The target is a bacterial cyclic nucleotide-binding domain-containing protein.

Target sequence: MNQKQHSLMQVLQKISIFKGLELGHIQRLLKVGTSQRYGIGETIYSIGEESTDMLVLLQGRLVVTSAAGDVLGEIKPGMPTGEMGVLTNQPRSANIASVENSVVVVIGRDALVSVLASNQALHIIILKNVVEILSERLLAANEQNDALQHQLTQLETDGDDDYTPSVTNDGQADEYDEYPGDEE

Starting minibinder: MISEEAEEAIKKKAEELNESGDEDEARAVILELIANYDDPDLESLIEALEKYLSDEIMEIIFGE

Predicted starting complex, target first:
């Protein structure tokens, strides 16, 4: 629309869930939220809990950790977290804690659903973004699974056999044990 | 029309960003200002930002 709004959106385009939204869409999402503060070391989300809200970080810094305590990443100012669990109705997939004094906007599930129900164009864009994010995660998980299966095959064949039979054509899915589903 | 209170809030955030902001802080400030702005037509918000942001921050947000 106007050039200045488009330019402003370029800064916001780094937020995957907001991709393709207009500023008015983003405003509606944020306005149904409430401000919340977290101190250093406070737990915000715990793995396995029901996803009843999402947040957007305005100030501070959050850390993302696995169940084992490994650091998976950080949430920086201007970035959301918790959105996928709310939008897909899945439990929290990681622990989130504040590592600085932080200010967030918390958007509850019911409020989010209500905004999306009242604006079908916004709802379609958000769902498209969810599908794209999930597709990217599925591809990454498949690549990691393939790498791990190859590593297992190398360990099982580390005797006198150290090559795969079909190196000449790498577009084929013929290099390792084929489980047709997610049986494991 | 932008209210005097809204313009003053925008000015304060813009001046803070001018002193120490980077792209992450700029994104966060923009989201906060959008969240608090009452008019769904955001043109006056953008005009106020243009009025108070430094050239350095304008380049980060608006690109040139």

All structures and outcomes here come from computational predictions of the interface, not from measurements.

Step 1 is Glu23→Asp/Leu42→Ser/Phe62→Leu. In the starting binder, our first template, Glu23 forms a salt bridge with target Lys14, Leu42 rests on target Leu23 and Gln27, and Phe62 covers target Lys4, Ser7 and Leu8. Carrying these swaps, the binder is probably much weaker than the template. It has no reliable predicted placement, so there are no new contacts to read. Lost hydrophobic surface is a plausible cause.

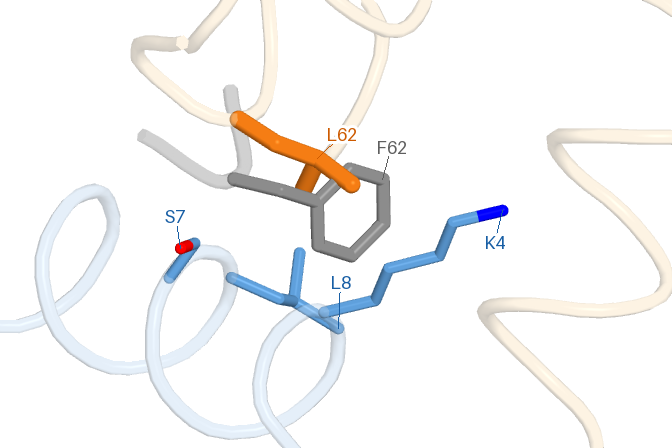
Phe62→Leu, with the old side chain in gray, the new one in orange, and target Lys4, Ser7 and Leu8 in blue. These views use one predicted model apiece and draw its polar contacts as dashes; the text counts only contacts that most of the models share.

Step 2 is Arg27→Glu/Asp39→Ala/Glu50→Asp. Binder Arg27 hydrogen-bonds to the backbone of target Val11 and lies across target Lys14, Ile15 and Gly78. The binder's Asp39 backbone bonds to target Gln27, and its Glu50 pairs with target Lys4. This variant's affinity probably sinks far below the template's, and no convincing complex emerges. Glutamate might seem a good partner for target Lys14, but it may lack arginine's reach and cannot donate that hydrogen bond. The other swaps could also contribute.

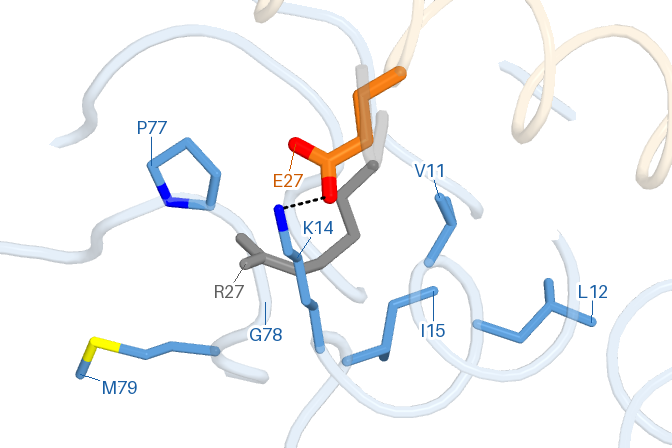
Arg27→Glu near target Val11, Lys14, Ile15 and Gly78.

Step 3 is Ile46→Asp, replacing a helix 3 side chain that sits against target Lys4, Gln5 and Leu8. In this variant, predicted recognition of the target is far poorer than in the template. The binding arrangement becomes uncertain, likely because pressing a carboxylate against target Leu8 strips away its water with too little in return.

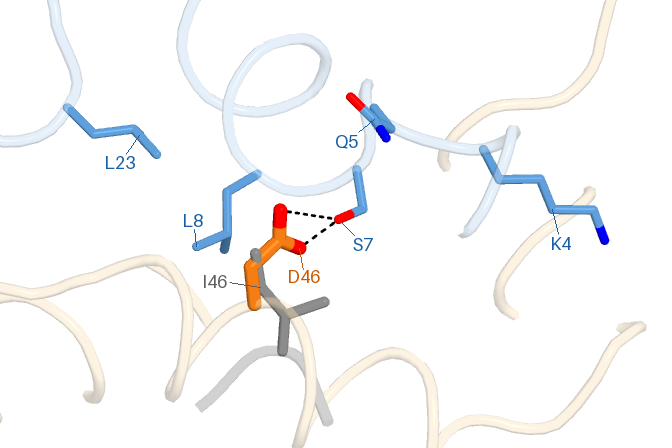
Ile46→Asp beside target Lys4, Gln5 and Leu8.

Step 4, Glu56→Asp/Glu64→Gln, changes binder residues in helix 4 and the tail that have no lasting target contact. Probably, it leaves the binder holding the target about as tightly, and the template stays. Neither replacement engages the target, which would explain the indifference.

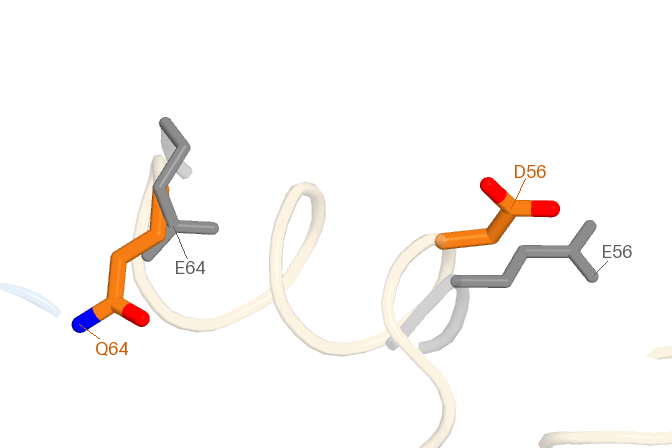
Glu56→Asp and Glu64→Gln, with no target residue near enough to draw.

Step 5 is Lys13→His/Pro40→Ile/Ile46→Val. On the binder, Lys13 is off the interface, Pro40 grazes target Gln27, and Ile46 meets target Lys4, Gln5 and Leu8. Our model suggests that these swaps enhance recognition, and the variant becomes the template. Val46 keeps target Lys4, Ile40 brushes target Leu23, and His13 stays out of contact. Binder Ile34 gains target Leu23 and Leu30, and binder Leu42 gains target Met1, while backbone hydrogen bonds from binder Ala35 and Asp39 disappear. The binder may settle into better hydrophobic packing, though no single swap can be credited.

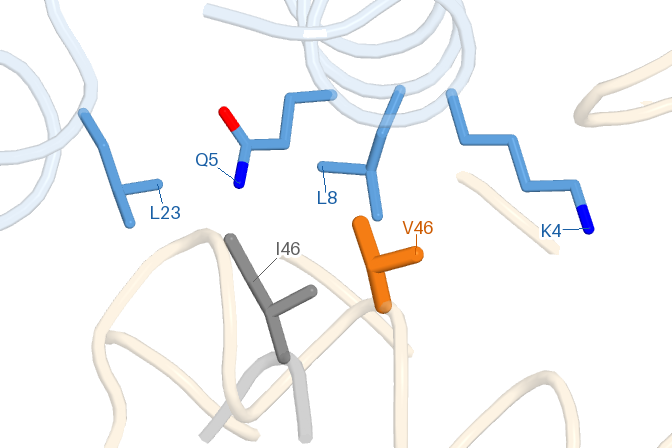
Ile46→Val with target Lys4, Gln5, Leu8 and Leu23.

Step 6 is Glu32→Tyr/Leu42→Phe/Glu43→Gln. The binder's Glu32 leans on target Leu58, its Leu42 nestles among target Met1, Gln5, Met9 and Leu23, and its Glu43 skims target Gln5. With these swaps, the binder is probably far weaker than the template. Yet Tyr32 keeps target Leu58, Phe42 adds target Leu8 and Leu12, and Gln43 hydrogen-bonds to target Asn2 and Gln5. Binder Tyr37 does lose its backbone bond to target Gln27, but the contacts don't readily explain so large a drop.

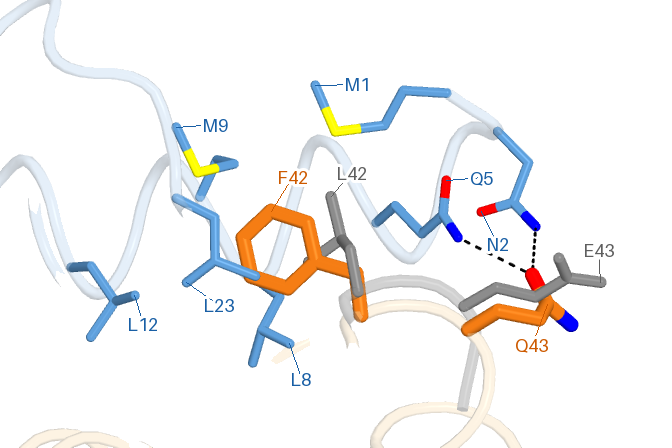
Leu42→Phe and Glu43→Gln among target Met1, Asn2, Gln5, Met9 and Leu23.

Step 7 is Arg27→Ser/Leu45→Met. Binder Arg27 bonds to the target's Val11 backbone and spans its Leu12, Ile15 and Gly78, while binder Leu45 touches target Leu8. The variant's affinity probably falls far below the template's. Ser27 loses the hydrogen bond and hardly reaches the surface, whereas Met45 adds target Leu23. Serine is likely too short to cover arginine's patch.

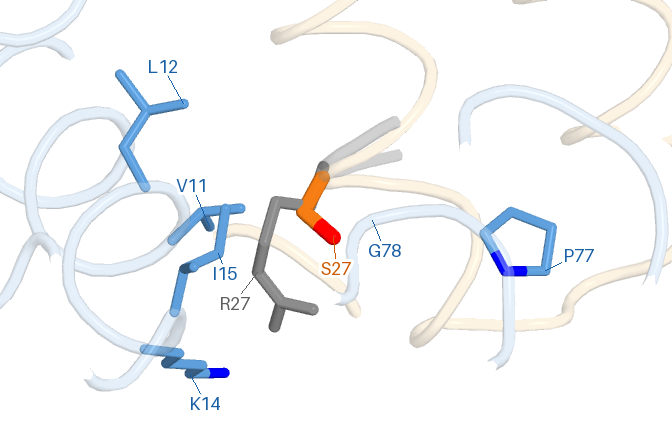
Arg27→Ser facing target Val11, Leu12, Ile15 and Gly78.

Step 8 is Ala28→Pro/Leu31→Gln, both in binder helix 2. Ala28 fits against target Leu58 and Pro77, and Leu31 against target Leu12, Leu30 and Gly78. Modelled recognition is much poorer than in the template, with no trustworthy docking. Proline may distort the helix, and glutamine brings a polar amide to a greasy patch. Either could be responsible.

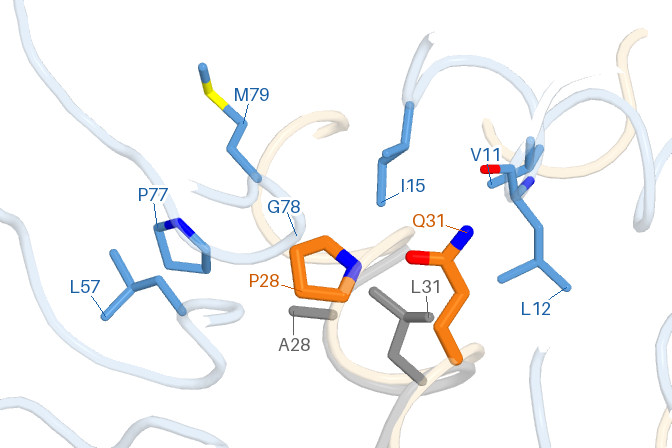
Ala28→Pro and Leu31→Gln, overlaid on the earlier design's pose, near target Leu12, Pro77 and Gly78.

Step 9, Leu33→Ile, alters a helix 2 residue with no persistent target contact. Probably, it leaves the binder gripping the target more tightly, so it joins the template. Ile33 makes no steady contact either, and the interface offers no direct explanation. A change in the binder's own packing is one possibility.

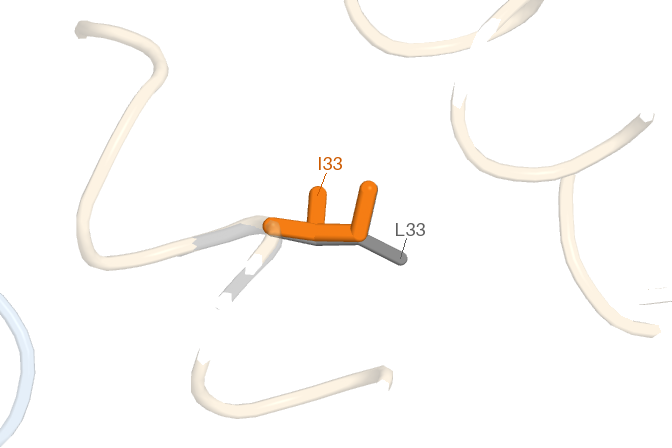
Leu33→Ile, with no target residue within drawing range.

Step 10 is Phe62→Leu alone. The helix 4 ring lies over target Lys4, Ser7 and Leu8. Our model suggests that this swap severely hinders recognition. Leu62 retains target Ser7 and Leu8 and makes a backbone hydrogen bond to that serine, but it loses target Lys4, and binder Leu45 leaves target Leu23. The broad ring seems to fit better, which may also partly explain step 1.

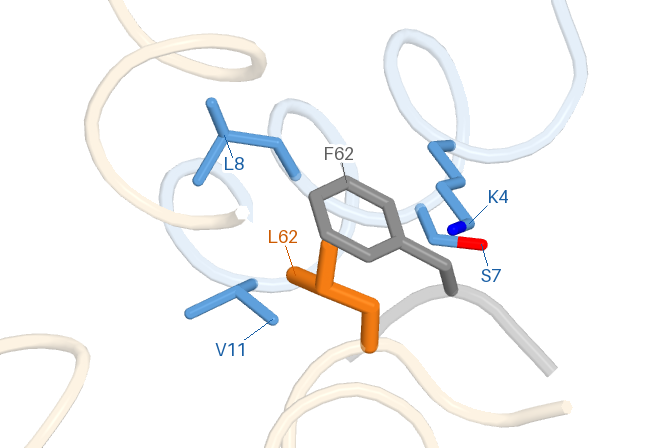
Phe62→Leu against target Lys4, Ser7, Leu8 and Val11.

Step 11 is Ile61→Leu, at a binder residue that only brushes target Ser7, Leu8 and Val11. Carrying it, the binder is probably weaker than the template. Leu61 sits more firmly on target Val11 but gives up the other light touches, so isoleucine's shape may suit this spot better.

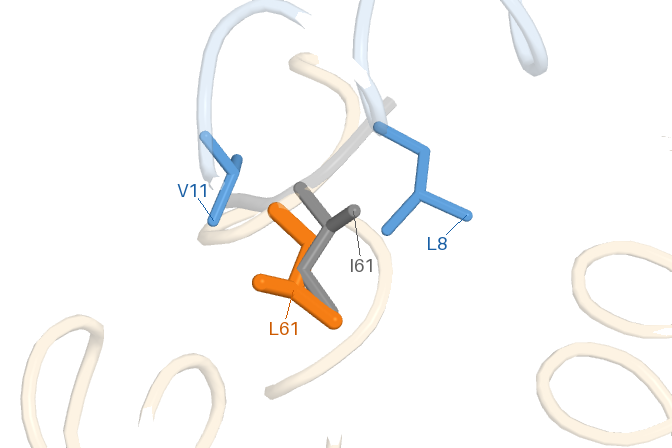
Ile61→Leu next to target Leu8 and Val11.

Step 12 is Ile34→Met/Leu42→Glu. Binder Ile34 contacts target Leu23, Ile26, Gln27 and Leu30, and binder Leu42 contacts target Met1, Gln5, Leu8, Met9 and Leu23. The variant's affinity probably drops far below the template's. Met34 trades target Leu30 for Leu12. Glu42 hydrogen-bonds to the target's Ser7 and Leu8 backbone but abandons the methionines. Those bonds likely cannot repay the cost of a charge in hydrophobic surroundings, although Met34 may share the blame.

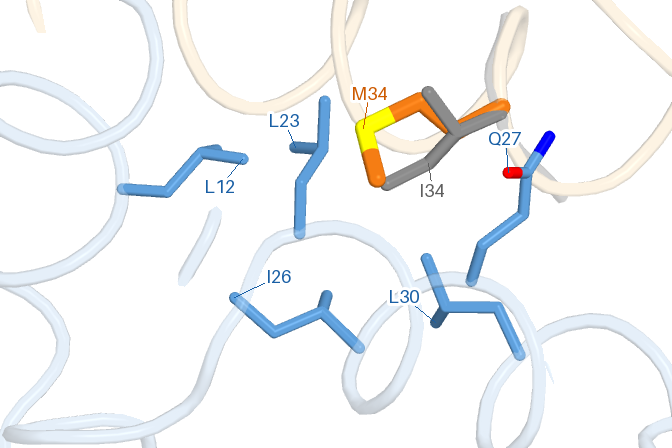
Ile34→Met amid target Leu12, Leu23, Ile26, Gln27 and Leu30.

Step 13 is Ser20→Gly/Val29→Ala, in a binder loop and helix 2 respectively, neither steadily touching the target. Predicted recognition is improved over the template, and both swaps are carried forward. The new residues also stay off the interface, so contacts don't account for the gain. Glycine might ease the turn, or alanine might favor the helix.

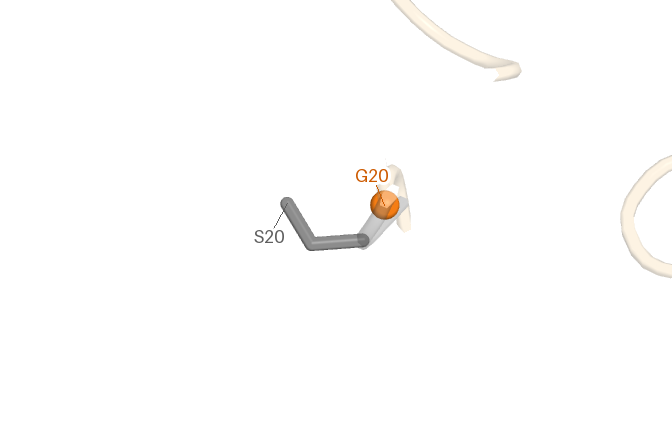
Ser20→Gly, with no target residue close enough to show.

Step 14 is Ala28→Ser/Ile34→Val/Asp38→Glu. On the binder, Ala28 meets target Leu58 and Pro77, Ile34 meets target Leu23, Ile26, Gln27 and Leu30, and Asp38 pairs with target Lys31. Probably, these swaps leave the binder attached much less tightly. Glu38 preserves the salt bridge, and Ser28 bonds to the backbone of target Leu58 but loses target Pro77. Val34 no longer reaches target Ile26 or Leu30. Lost nonpolar packing plausibly outweighs the added polar contacts.

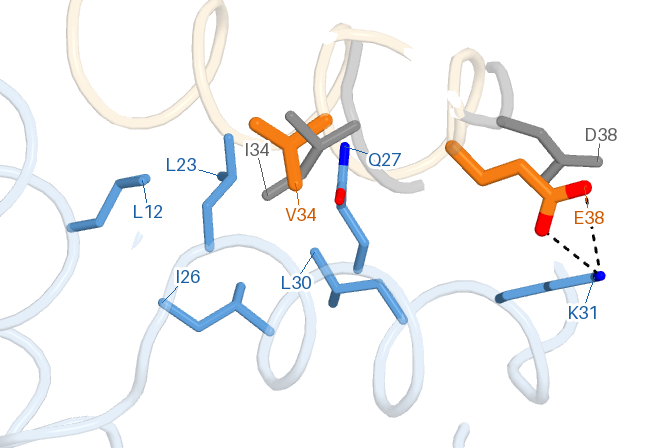
Ile34→Val and Asp38→Glu alongside target Leu23, Ile26, Gln27, Leu30 and Lys31.

Step 15 is Glu23→Ser/Ala28→Leu/Glu43→Gly. The binder's Glu23 pairs with target Lys14, its Ala28 abuts target Leu58 and Pro77, and its Glu43 grazes target Gln5. Our model suggests that the combination greatly hinders recognition. The salt bridge vanishes, and although Leu28 keeps alanine's partners, binder Arg27 loses its bond to target Val11 and its hold on target Leu12 and Gly78. The bulkier leucine may nudge helix 2 aside, and glycine may loosen helix 3.

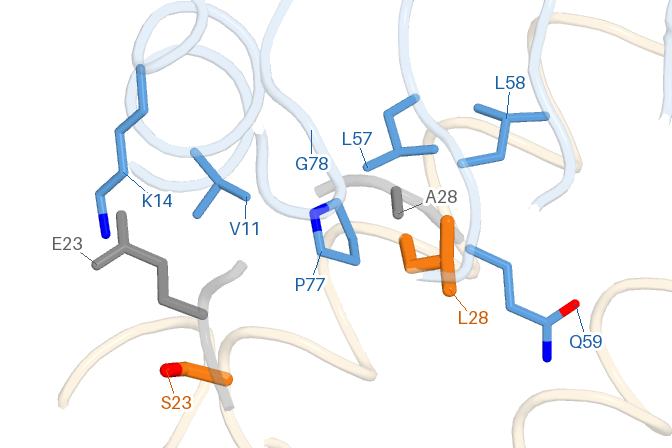
Ala28→Leu and Glu23→Ser near target Lys14, Leu58 and Pro77.

Step 16 is Arg27→Ile/Met58→Lys/Ile61→Val. Binder Arg27 now bonds to the backbones of target Val11 and Gly78 while lying along target Leu12, Lys14 and Ile15. Binder Met58 skims target Lys4, and binder Ile61 skims target Ser7, Leu8 and Val11. Carrying these swaps, the binder is probably far weaker than the template. Ile27 touches only target Val11, Lys58 disengages, Val61 remains marginal, and binder Ile30 loses target Leu8. Hydrophobicity alone seems a poor substitute for arginine's length and hydrogen bonds.

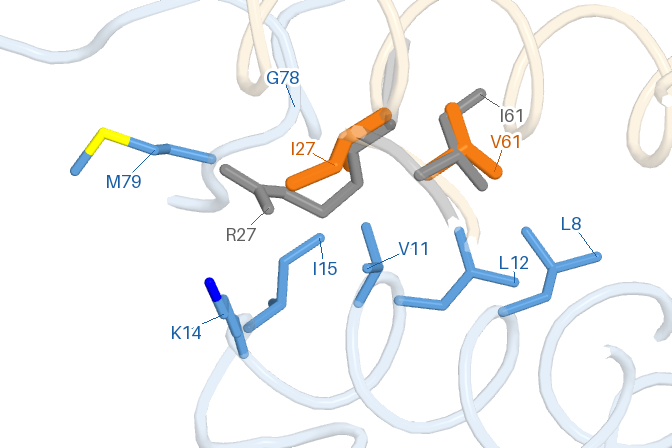
Arg27→Ile and Ile61→Val with target Leu8, Val11, Ile15 and Gly78.

Step 17 is Glu23→Arg/Glu50→Gln, replacing the binder's salt-bridge partners for target Lys14 and Lys4. The variant's affinity probably sinks below the template's. Arg23 just brushes target Val11, and Gln50 still rests on target Lys4 without the charge pairing. Losing these bridges is the likely cost.

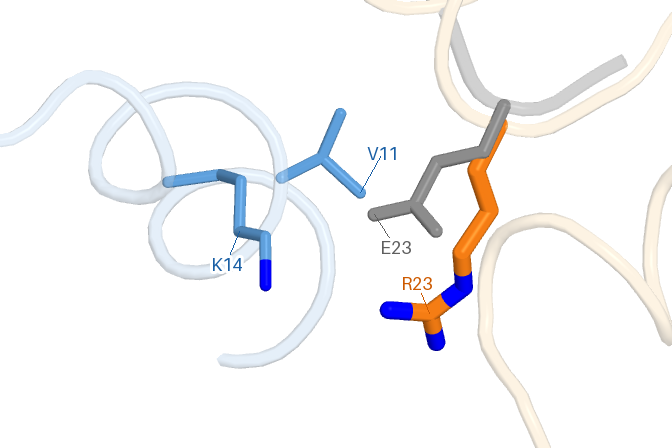
Glu23→Arg beside target Val11 and Lys14.

The best design overall is the template from step 13, carrying Lys13→His/Ser20→Gly/Val29→Ala/Leu33→Ile/Pro40→Ile/Ile46→Val. It is predicted to bind far better than the starting design.

Final sequence: MISEEAEEAIKKHAEELNEGGDEDEARAAILEIIANYDDIDLESLVEALEKYLSDEIMEIIFGE

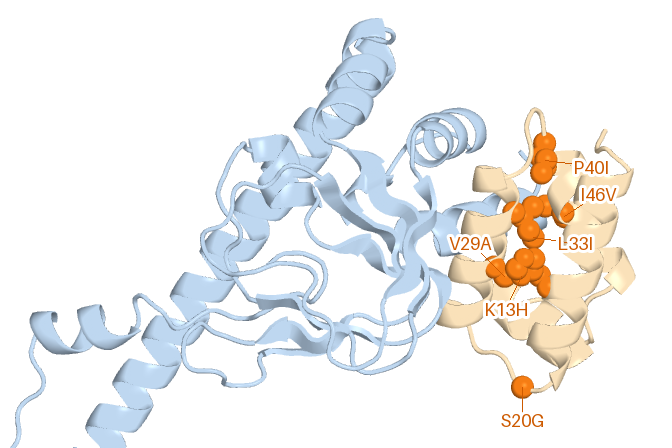
The whole final complex, with the target in pale blue, the binder in pale orange, and side chains that differ from the start as orange spheres.

For this target, the predictions favor a hydrophobic binder face. Its Ile30, Leu31 and Ile34 cover target Leu8, Leu12, Leu23, Ile26 and Leu30, while its Leu42, Leu45, Val46 and aromatic Phe62 line the target's N-terminal helix. They also favor a small alanine at binder position 28, a long, hydrogen-bonding arginine at 27, and acidic side chains at 23, 38 and 50 opposite target Lys14, Lys31 and Lys4.

Single swaps in the binder argue against aspartate at 46 and leucine at 61 or 62. Combined swaps argue, less conclusively, against replacing Arg27, enlarging Ala28, reshaping Ile34, putting polar groups at 31 or 42, or removing the salt bridges. Extra contacts alone are no guarantee, and the predicted gains come with modest changes, mostly outside the contact face.